The antibody Fv studied here covers a patch of helices and loops on a ribbon-helix-helix domain-containing protein. Methionine, leucine, isoleucine, proline and phenylalanine make part of this surface hydrophobic, with polar and charged groups alongside.

Target sequence: MTIERVQTGVRLEKRLVKVLKALAEHRDMSLGDLIEGIVLHAFEGQTPFSPATLETISQLKRIYGLELGAADSHRLTEKEGG

Starting Fv: VH: EVQLVESGGGLVQPGGSLRLSCAASEFNLYFLSMSWVRQAPGKGLEWVSVIDFSNYTEYADSVKGRFTISRDNSKNTLYLQMNSLRAEDTGVYYCARLGDDKGGYWGQGTLVTVSS VL: DIQMTQSPSSLSASVGDRVTITCQASQDIDNKLNWYQQKPGKAPKLLIFDATKLKTGVPSRFSASGSGTDFTFTISSLQPEDIATYYCHQNYNDHQTFGQGTRLEIK

All structures and binding effects are computed rather than measured, and may be mistaken. Numbering is sequential along each chain. Antibody residues are labelled VH or VL, and unlabelled residues belong to the target. Each round is compared with the baseline, the best design so far.

## Round 1: VH 52 and 100

VH Asp52→Glu lengthens a CDR-H2 residue that hydrogen-bonds to the target's Ser50 and Thr53, while VH Asp100→Tyr replaces one in CDR-H3 that grazes Gln46. Predicted binding is reduced. The variant has no reliable modelled placement, and neither substitution can be blamed individually.

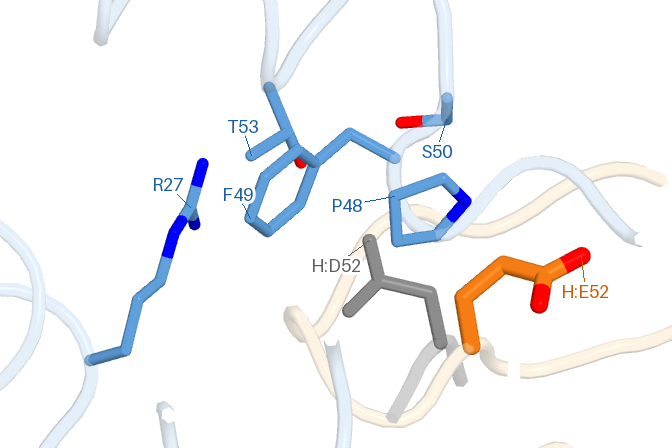
VH Asp52→Glu near Ser50 and Thr53, with the old side chain gray, the new one orange and target residues blue. Only one of the repeated predictions is pictured each time, with dashes for its possible hydrogen bonds; a bond that most other predictions lack is treated as absent in the text.

## Round 2: VH 54 and 56

VH Ser54→Trp and VH Tyr56→Asp both alter CDR-H2. The serine hydrogen-bonds to Arg27 and lies against Phe49, and the tyrosine rests on Arg27 and Ala52. The modelled interaction gets weaker. The new contacts are uncertain, but tryptophan may crowd a small site, and aspartate gives up a broad packing surface.

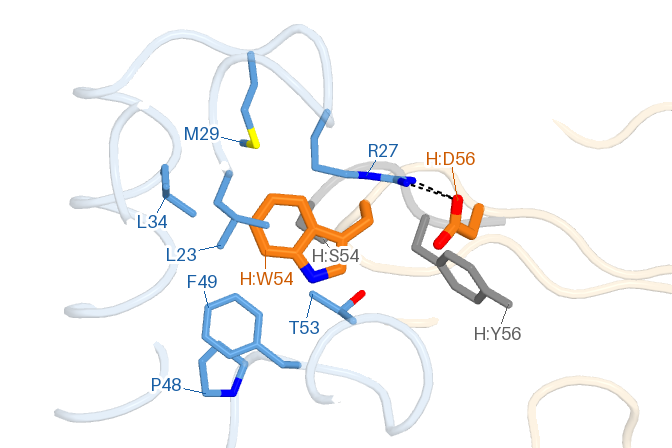
VH Ser54→Trp and VH Tyr56→Asp beside Arg27 and Phe49.

## Round 3: VH 53 and 56, VL 93

This round combines VH Phe53→Tyr, VH Tyr56→Ile and VL Asn93→Ser. The phenylalanine sits against Met29, Leu34, Gly37, Ile38, His41, Pro48 and Phe49, the old tyrosine meets Arg27 and Ala52, and the asparagine brushes Pro51. Predicted binding is reduced, with no dependable geometry to inspect. A hydroxyl may be costly to bury in the hydrophobic patch, or the ring at VH 56 may be missed.

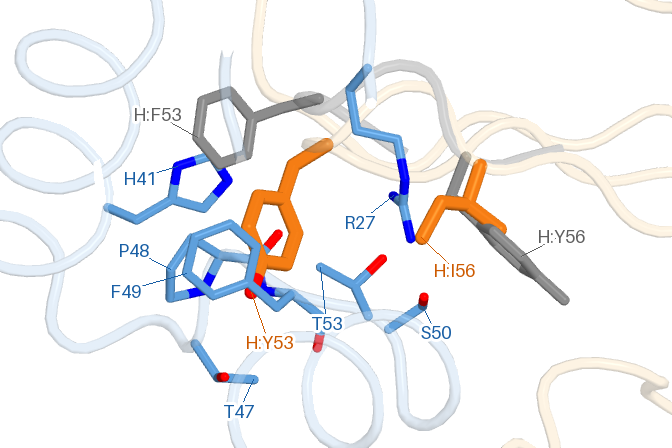
VH Phe53→Tyr and VH Tyr56→Ile overlaid on the earlier design's pose, near Arg27, His41 and Phe49.

## Round 4: VH 54 and VL 94

VH Ser54→Asp changes the residue touching Arg27 and Phe49. VL Asp94→Tyr replaces a CDR-L3 residue that hydrogen-bonds to Ser50 and the Ala52 backbone. The result is a weaker modelled interaction whose contacts remain unclear. Placing an acid near an arginine does not guarantee a gain, since a charge beside Phe49 may be poorly solvated. The VL substitution could equally be responsible.

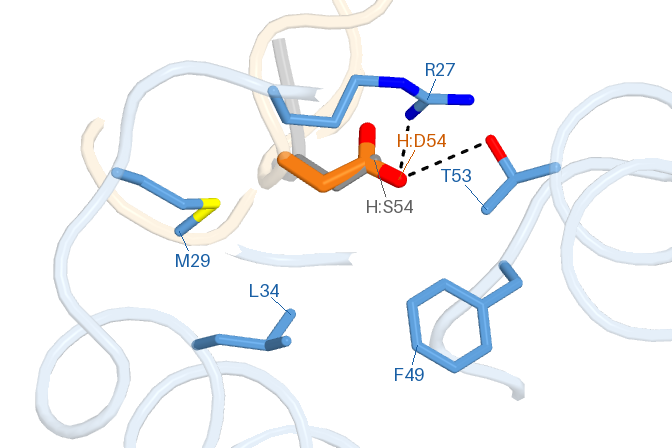
VH Ser54→Asp with Arg27, Met29 and Phe49.

## Round 5: VH 54 and VL 94 again

VH Ser54→Arg and VL Asp94→Phe replace the same serine by Arg27 and the same aspartate by Ser50 and Ala52. Predicted binding is reduced. No trustworthy arrangement emerges, although the chemistry suggests problems: the new arginine could repel Arg27, and a phenyl ring cannot reproduce the aspartate's hydrogen bonds.

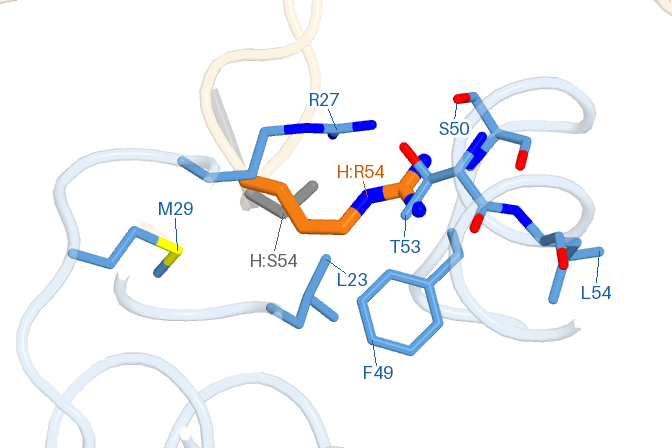
VH Ser54→Arg overlaid on the earlier design's pose, near Arg27 and Phe49.

## Round 6: VH 54 and 56

VH Ser54→Thr adds a methyl group to the residue contacting Arg27 and Phe49. VH Tyr56→Phe removes the hydroxyl from the ring on Arg27 and Ala52. The modelled interaction gets much stronger, and both substitutions enter the baseline.

Threonine keeps the hydrogen bond and the packing, while phenylalanine retains the tyrosine's partners and adds Ser50. VH Asp52, meanwhile, loses its hydrogen bonding and packing with Ser50. Slightly more hydrophobic side chains of similar shape probably suit this surface, though their separate contributions are unknown.

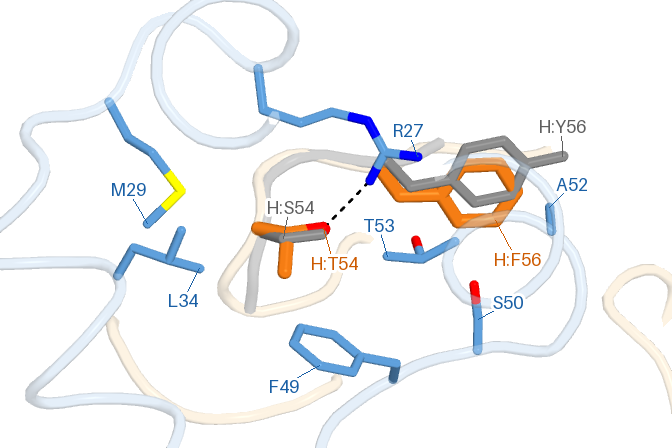
VH Ser54→Thr and VH Tyr56→Phe with Arg27, Phe49, Ser50 and Ala52.

## Round 7: VH 53 and VL 93

VH Phe53→Trp enlarges the ring that now contacts Leu34, Gly37, Ile38, His41, Pro48 and Phe49. VL Asn93→Ser shortens a residue just reaching Pro51. Predicted binding is improved, and the pair is carried forward.

Tryptophan keeps the ring's contacts, reaches Met29 and hydrogen-bonds to the Pro48 backbone. The serine has no lasting contact. Elsewhere, VH Phe31 loses its packing against Glu36 and Leu40, as does VH Phe56 against Ser50. The indole plausibly helps by combining a wide hydrophobic face with a hydrogen-bond donor, but it is not tested alone.

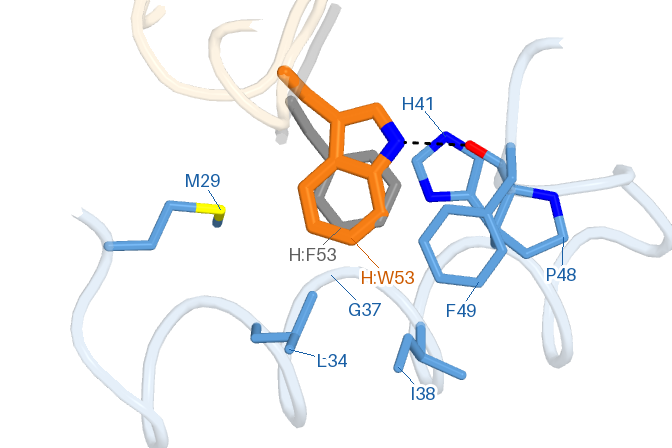
VH Phe53→Trp among Met29, Leu34, Ile38, His41, Pro48 and Phe49.

## Round 8: VL 92 and 94

In CDR-L3, VL Tyr92→Trp changes a residue skimming Pro51, and VL Asp94→Asn neutralizes one hydrogen-bonded to the Ala52 backbone. The modelled interaction weakens. Tryptophan still only skims Pro51, while asparagine loses the bond and sits loosely by Ser50, Pro51 and Ala52. A carboxylate may be the better acceptor for this backbone site.

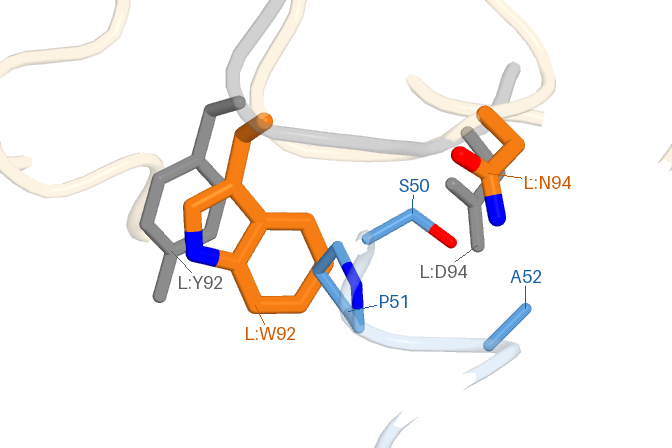
VL Asp94→Asn and VL Tyr92→Trp beside Ser50, Pro51 and Ala52.

## Round 9: VL 92 and 94 again

VL Tyr92→Leu and VL Asp94→Pro revisit the light contact with Pro51 and the bond to Ala52. Predicted binding is reduced. Leucine stays marginal and the new proline merely brushes Ala52, although VH Phe31 regains its contact with Leu40. As in the previous round, the missing hydrogen bond is a likely cause.

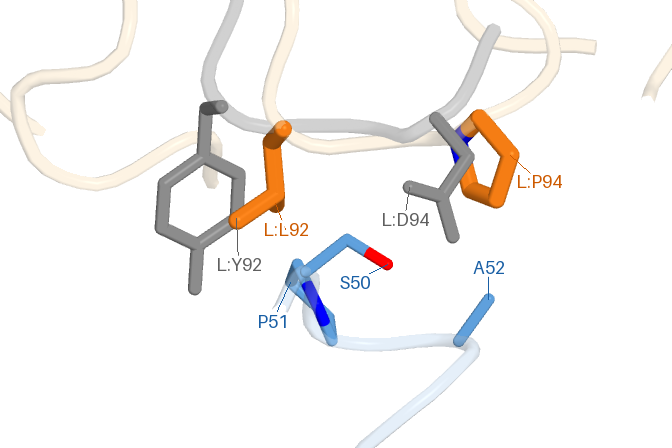
VL Asp94→Pro and VL Tyr92→Leu beside Ser50, Pro51 and Ala52.

## Round 10: VH 52 and 100

VH Asp52→Tyr replaces a residue now only lightly touching Ser50 and Thr53, and VH Asp100→Asn one that grazes Gln46. Predicted binding is sharply reduced, and the Fv cannot be placed with confidence. Such faint starting contacts do not explain the loss, though tyrosine may be too bulky for VH 52.

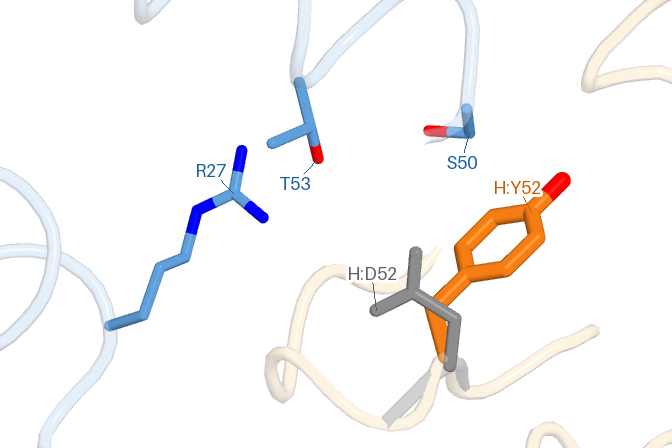
VH Asp52→Tyr with Arg27, Ser50 and Thr53.

## Round 11: VH 54 and 55

The substitutions are VH Thr54→Glu and VH Asn55→Gln. The threonine hydrogen-bonds to Arg27 and leans on Phe49, while the asparagine bonds to the Arg27 backbone. The modelled interaction gets far weaker. Its geometry is unresolved, but both side chains are longer and may overshoot partners that the short ones reach.

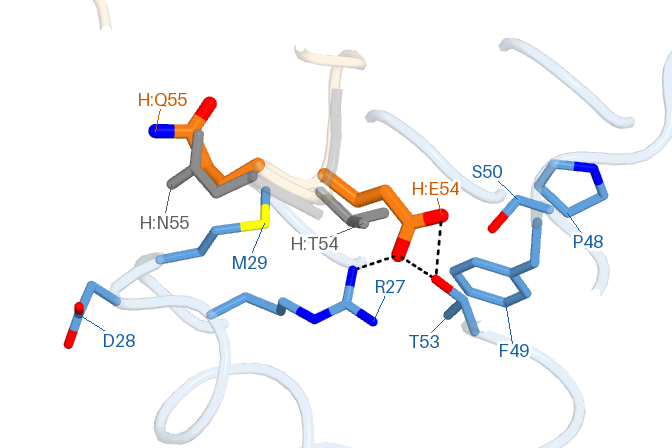
VH Thr54→Glu and VH Asn55→Gln near Arg27, Asp28 and Phe49.

## Round 12: VH 30 and 53

VH Tyr30→Arg changes a CDR-H1 residue that rests against Asp33 and hydrogen-bonds to it. VH Trp53→Asn replaces the ring spanning the hydrophobic patch. Predicted binding is greatly reduced.

Arginine forms a salt bridge with Asp33 but also approaches the like charge of Arg5, and VH Phe31 regains contact with Glu36. Asparagine preserves the bond to the Pro48 backbone, yet packs against only His41. These polar contacts apparently cannot make up for the lost hydrophobic coverage.

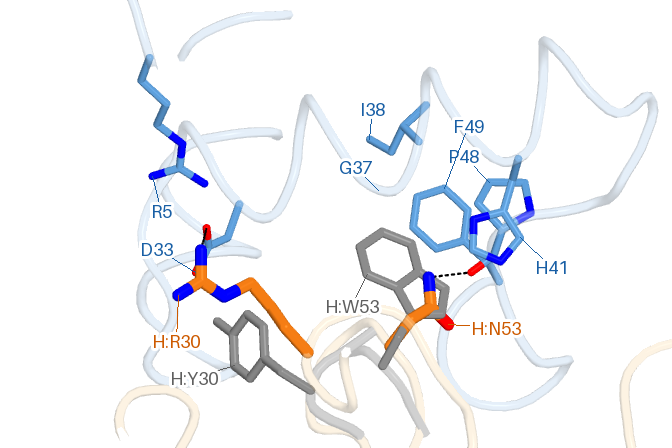
VH Trp53→Asn and VH Tyr30→Arg with Arg5, Asp33, His41 and Pro48.

## Round 13: VH 55 and 56

VH Asn55→Ile replaces the partner of the Arg27 backbone, and VH Phe56→Val the ring lying on Arg27 and Ala52. A much weaker modelled interaction follows. Both new residues make only glancing contacts. Losing the backbone bond and the aromatic packing probably outweighs a new hydrogen bond between VH Thr54 and the target's Thr53.

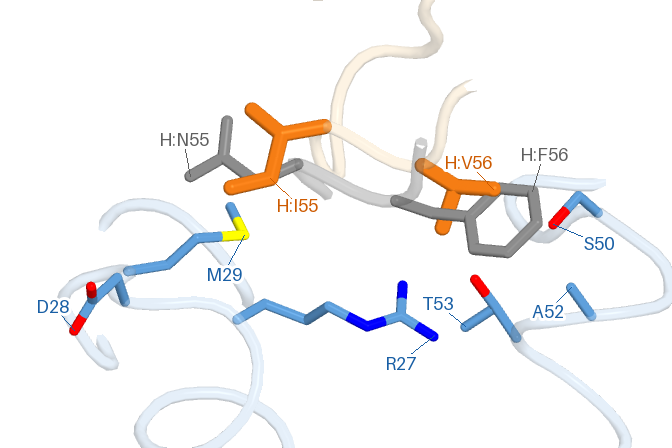
VH Phe56→Val and VH Asn55→Ile near Arg27, Ala52 and Thr53.

## Round 14: VH 52 and VL 92

VH Asp52→Leu alters a residue loosely touching Ser50 and Thr53, and VL Tyr92→Arg one at the edge of Pro51. Predicted binding is reduced. Leucine scarcely reaches Ser50 and arginine remains peripheral, while VL Asp94 gains a hydrogen bond to Ser50. These contacts do not account for the decline.

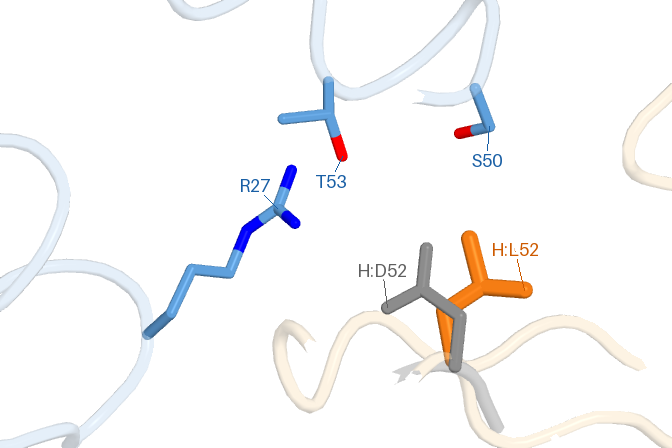
VH Asp52→Leu with Arg27, Ser50 and Thr53.

## Round 15: VH 31, 52 and 53

VH Phe31→Tyr, VH Asp52→Tyr and VH Trp53→Asn come together. The phenylalanine grazes Asp33, the aspartate brushes Ser50 and Thr53, and the tryptophan covers the hydrophobic patch. The modelled interaction weakens greatly, leaving no reliable structure. The substitutions at VH 52 and 53 each appear in an earlier large loss, which suggests crowding at the former and too little coverage at the latter.

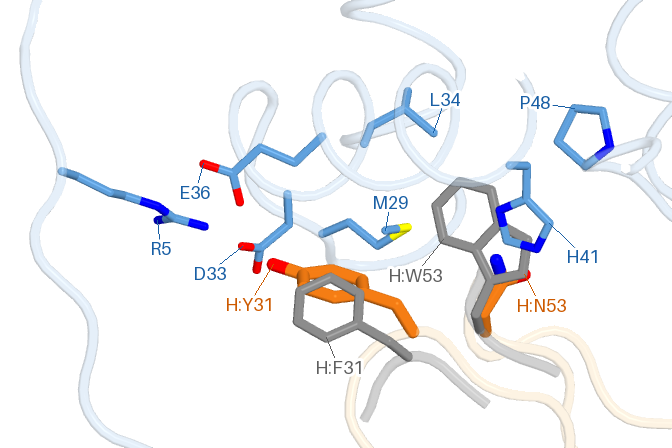
VH Trp53→Asn and VH Phe31→Tyr overlaid on the earlier design's pose, near Asp33, Leu34, His41 and Pro48.

## Round 16: VH 31, 52 and 101

VH Phe31→His and VH Asp52→Glu change the faint contacts with Asp33 and with Ser50 and Thr53, respectively. VH Asp101→Ala replaces a residue with no persistent target contact. Predicted binding is improved, and all three join the baseline.

Glutamate hydrogen-bonds to Ser50, and VL Asp94 gains a bond to Ser50 and packing against Ala52. Histidine remains marginal, and alanine finds no steady partner. The longer acid may reach Ser50 more easily, but its effect is not isolated. The same substitution accompanies a loss in round 1, with a different baseline and companion, so one combined result should not rule a residue out.

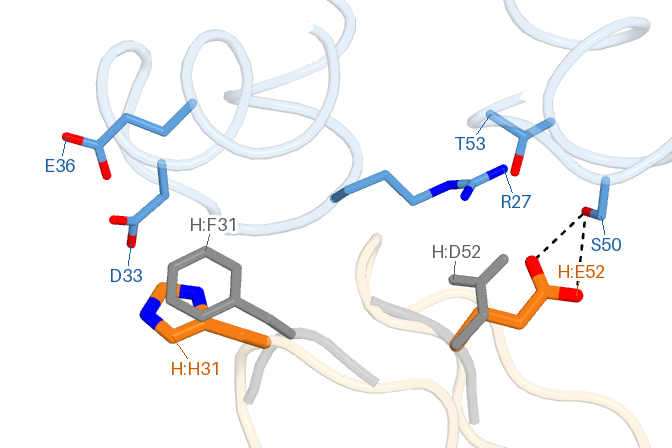
VH Asp52→Glu and VH Phe31→His with Asp33, Ser50 and Thr53.

## Round 17: VH 28 and VL 30

VH Asn28→Ser shortens a residue that lies against Met1 and hydrogen-bonds to its backbone. VL Asp30→Gly changes a CDR-L1 residue without a steady target partner. Predicted binding is essentially unchanged, and the baseline stays. Serine loses touch with Met1, while VH His31 settles against Asp33. Either the Met1 contact contributes little or the new packing offsets its loss.

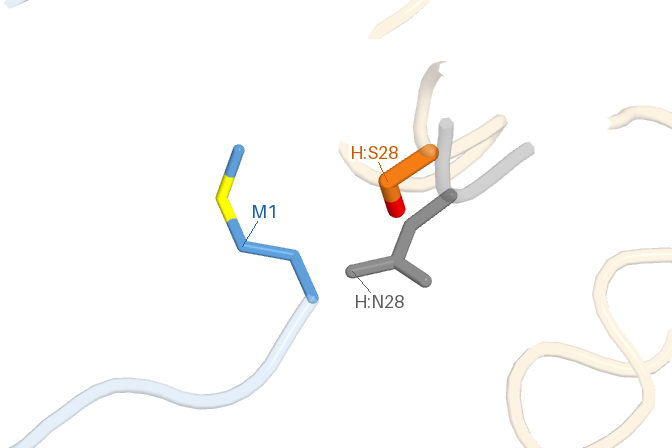
VH Asn28→Ser beside Met1.

## The resulting design

The best design overall comes from round 16: VH: EVQLVESGGGLVQPGGSLRLSCAASEFNLYHLSMSWVRQAPGKGLEWVSVIEWTNFTEYADSVKGRFTISRDNSKNTLYLQMNSLRAEDTGVYYCARLGDAKGGYWGQGTLVTVSS VL: DIQMTQSPSSLSASVGDRVTITCQASQDIDNKLNWYQQKPGKAPKLLIFDATKLKTGVPSRFSASGSGTDFTFTISSLQPEDIATYYCHQNYSDHQTFGQGTRLEIK

It carries VH Phe31→His, VH Asp52→Glu, VH Phe53→Trp, VH Ser54→Thr, VH Tyr56→Phe, VH Asp101→Ala and VL Asn93→Ser. Predicted binding is greatly improved over the start, with moderate confidence in the modelled interface.

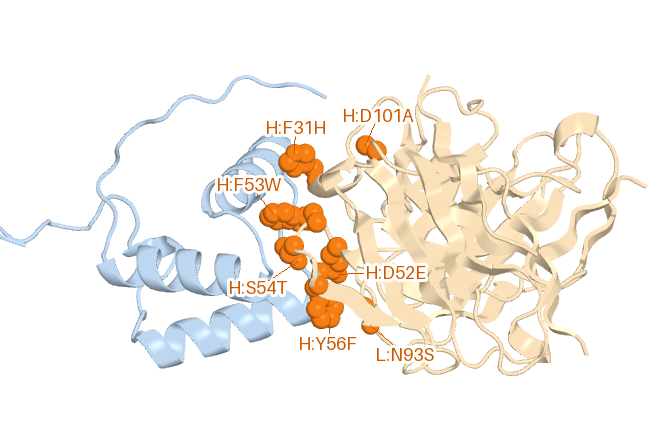
The whole final complex, with the target pale blue, the binder pale orange and side chains that differ from the start as orange spheres.

## What the target wants

The predictions favor an interface centered on CDR-H2. VH 53 suits tryptophan, which covers the hydrophobic patch and bonds to the Pro48 backbone. Around Arg27, they favor a compact hydroxyl-bearing threonine at VH 54, a backbone-bonding asparagine at VH 55 and a phenylalanine ring at VH 56. Acidic side chains suit the stretch from Ser50 to Ala52, with aspartate at VL 94 and, more tentatively, glutamate at VH 52. VH Lys102 adds a salt bridge to Glu44, although its importance is untested.

Because the substitutions come in groups, the cautions are inferences. The predictions disfavor a small polar residue at VH 53, bulky or charged residues at VH 54, tyrosine or leucine at VH 52, loss of the ring at VH 56, and replacement of the backbone-bonding side chains at VH 55 and VL 94.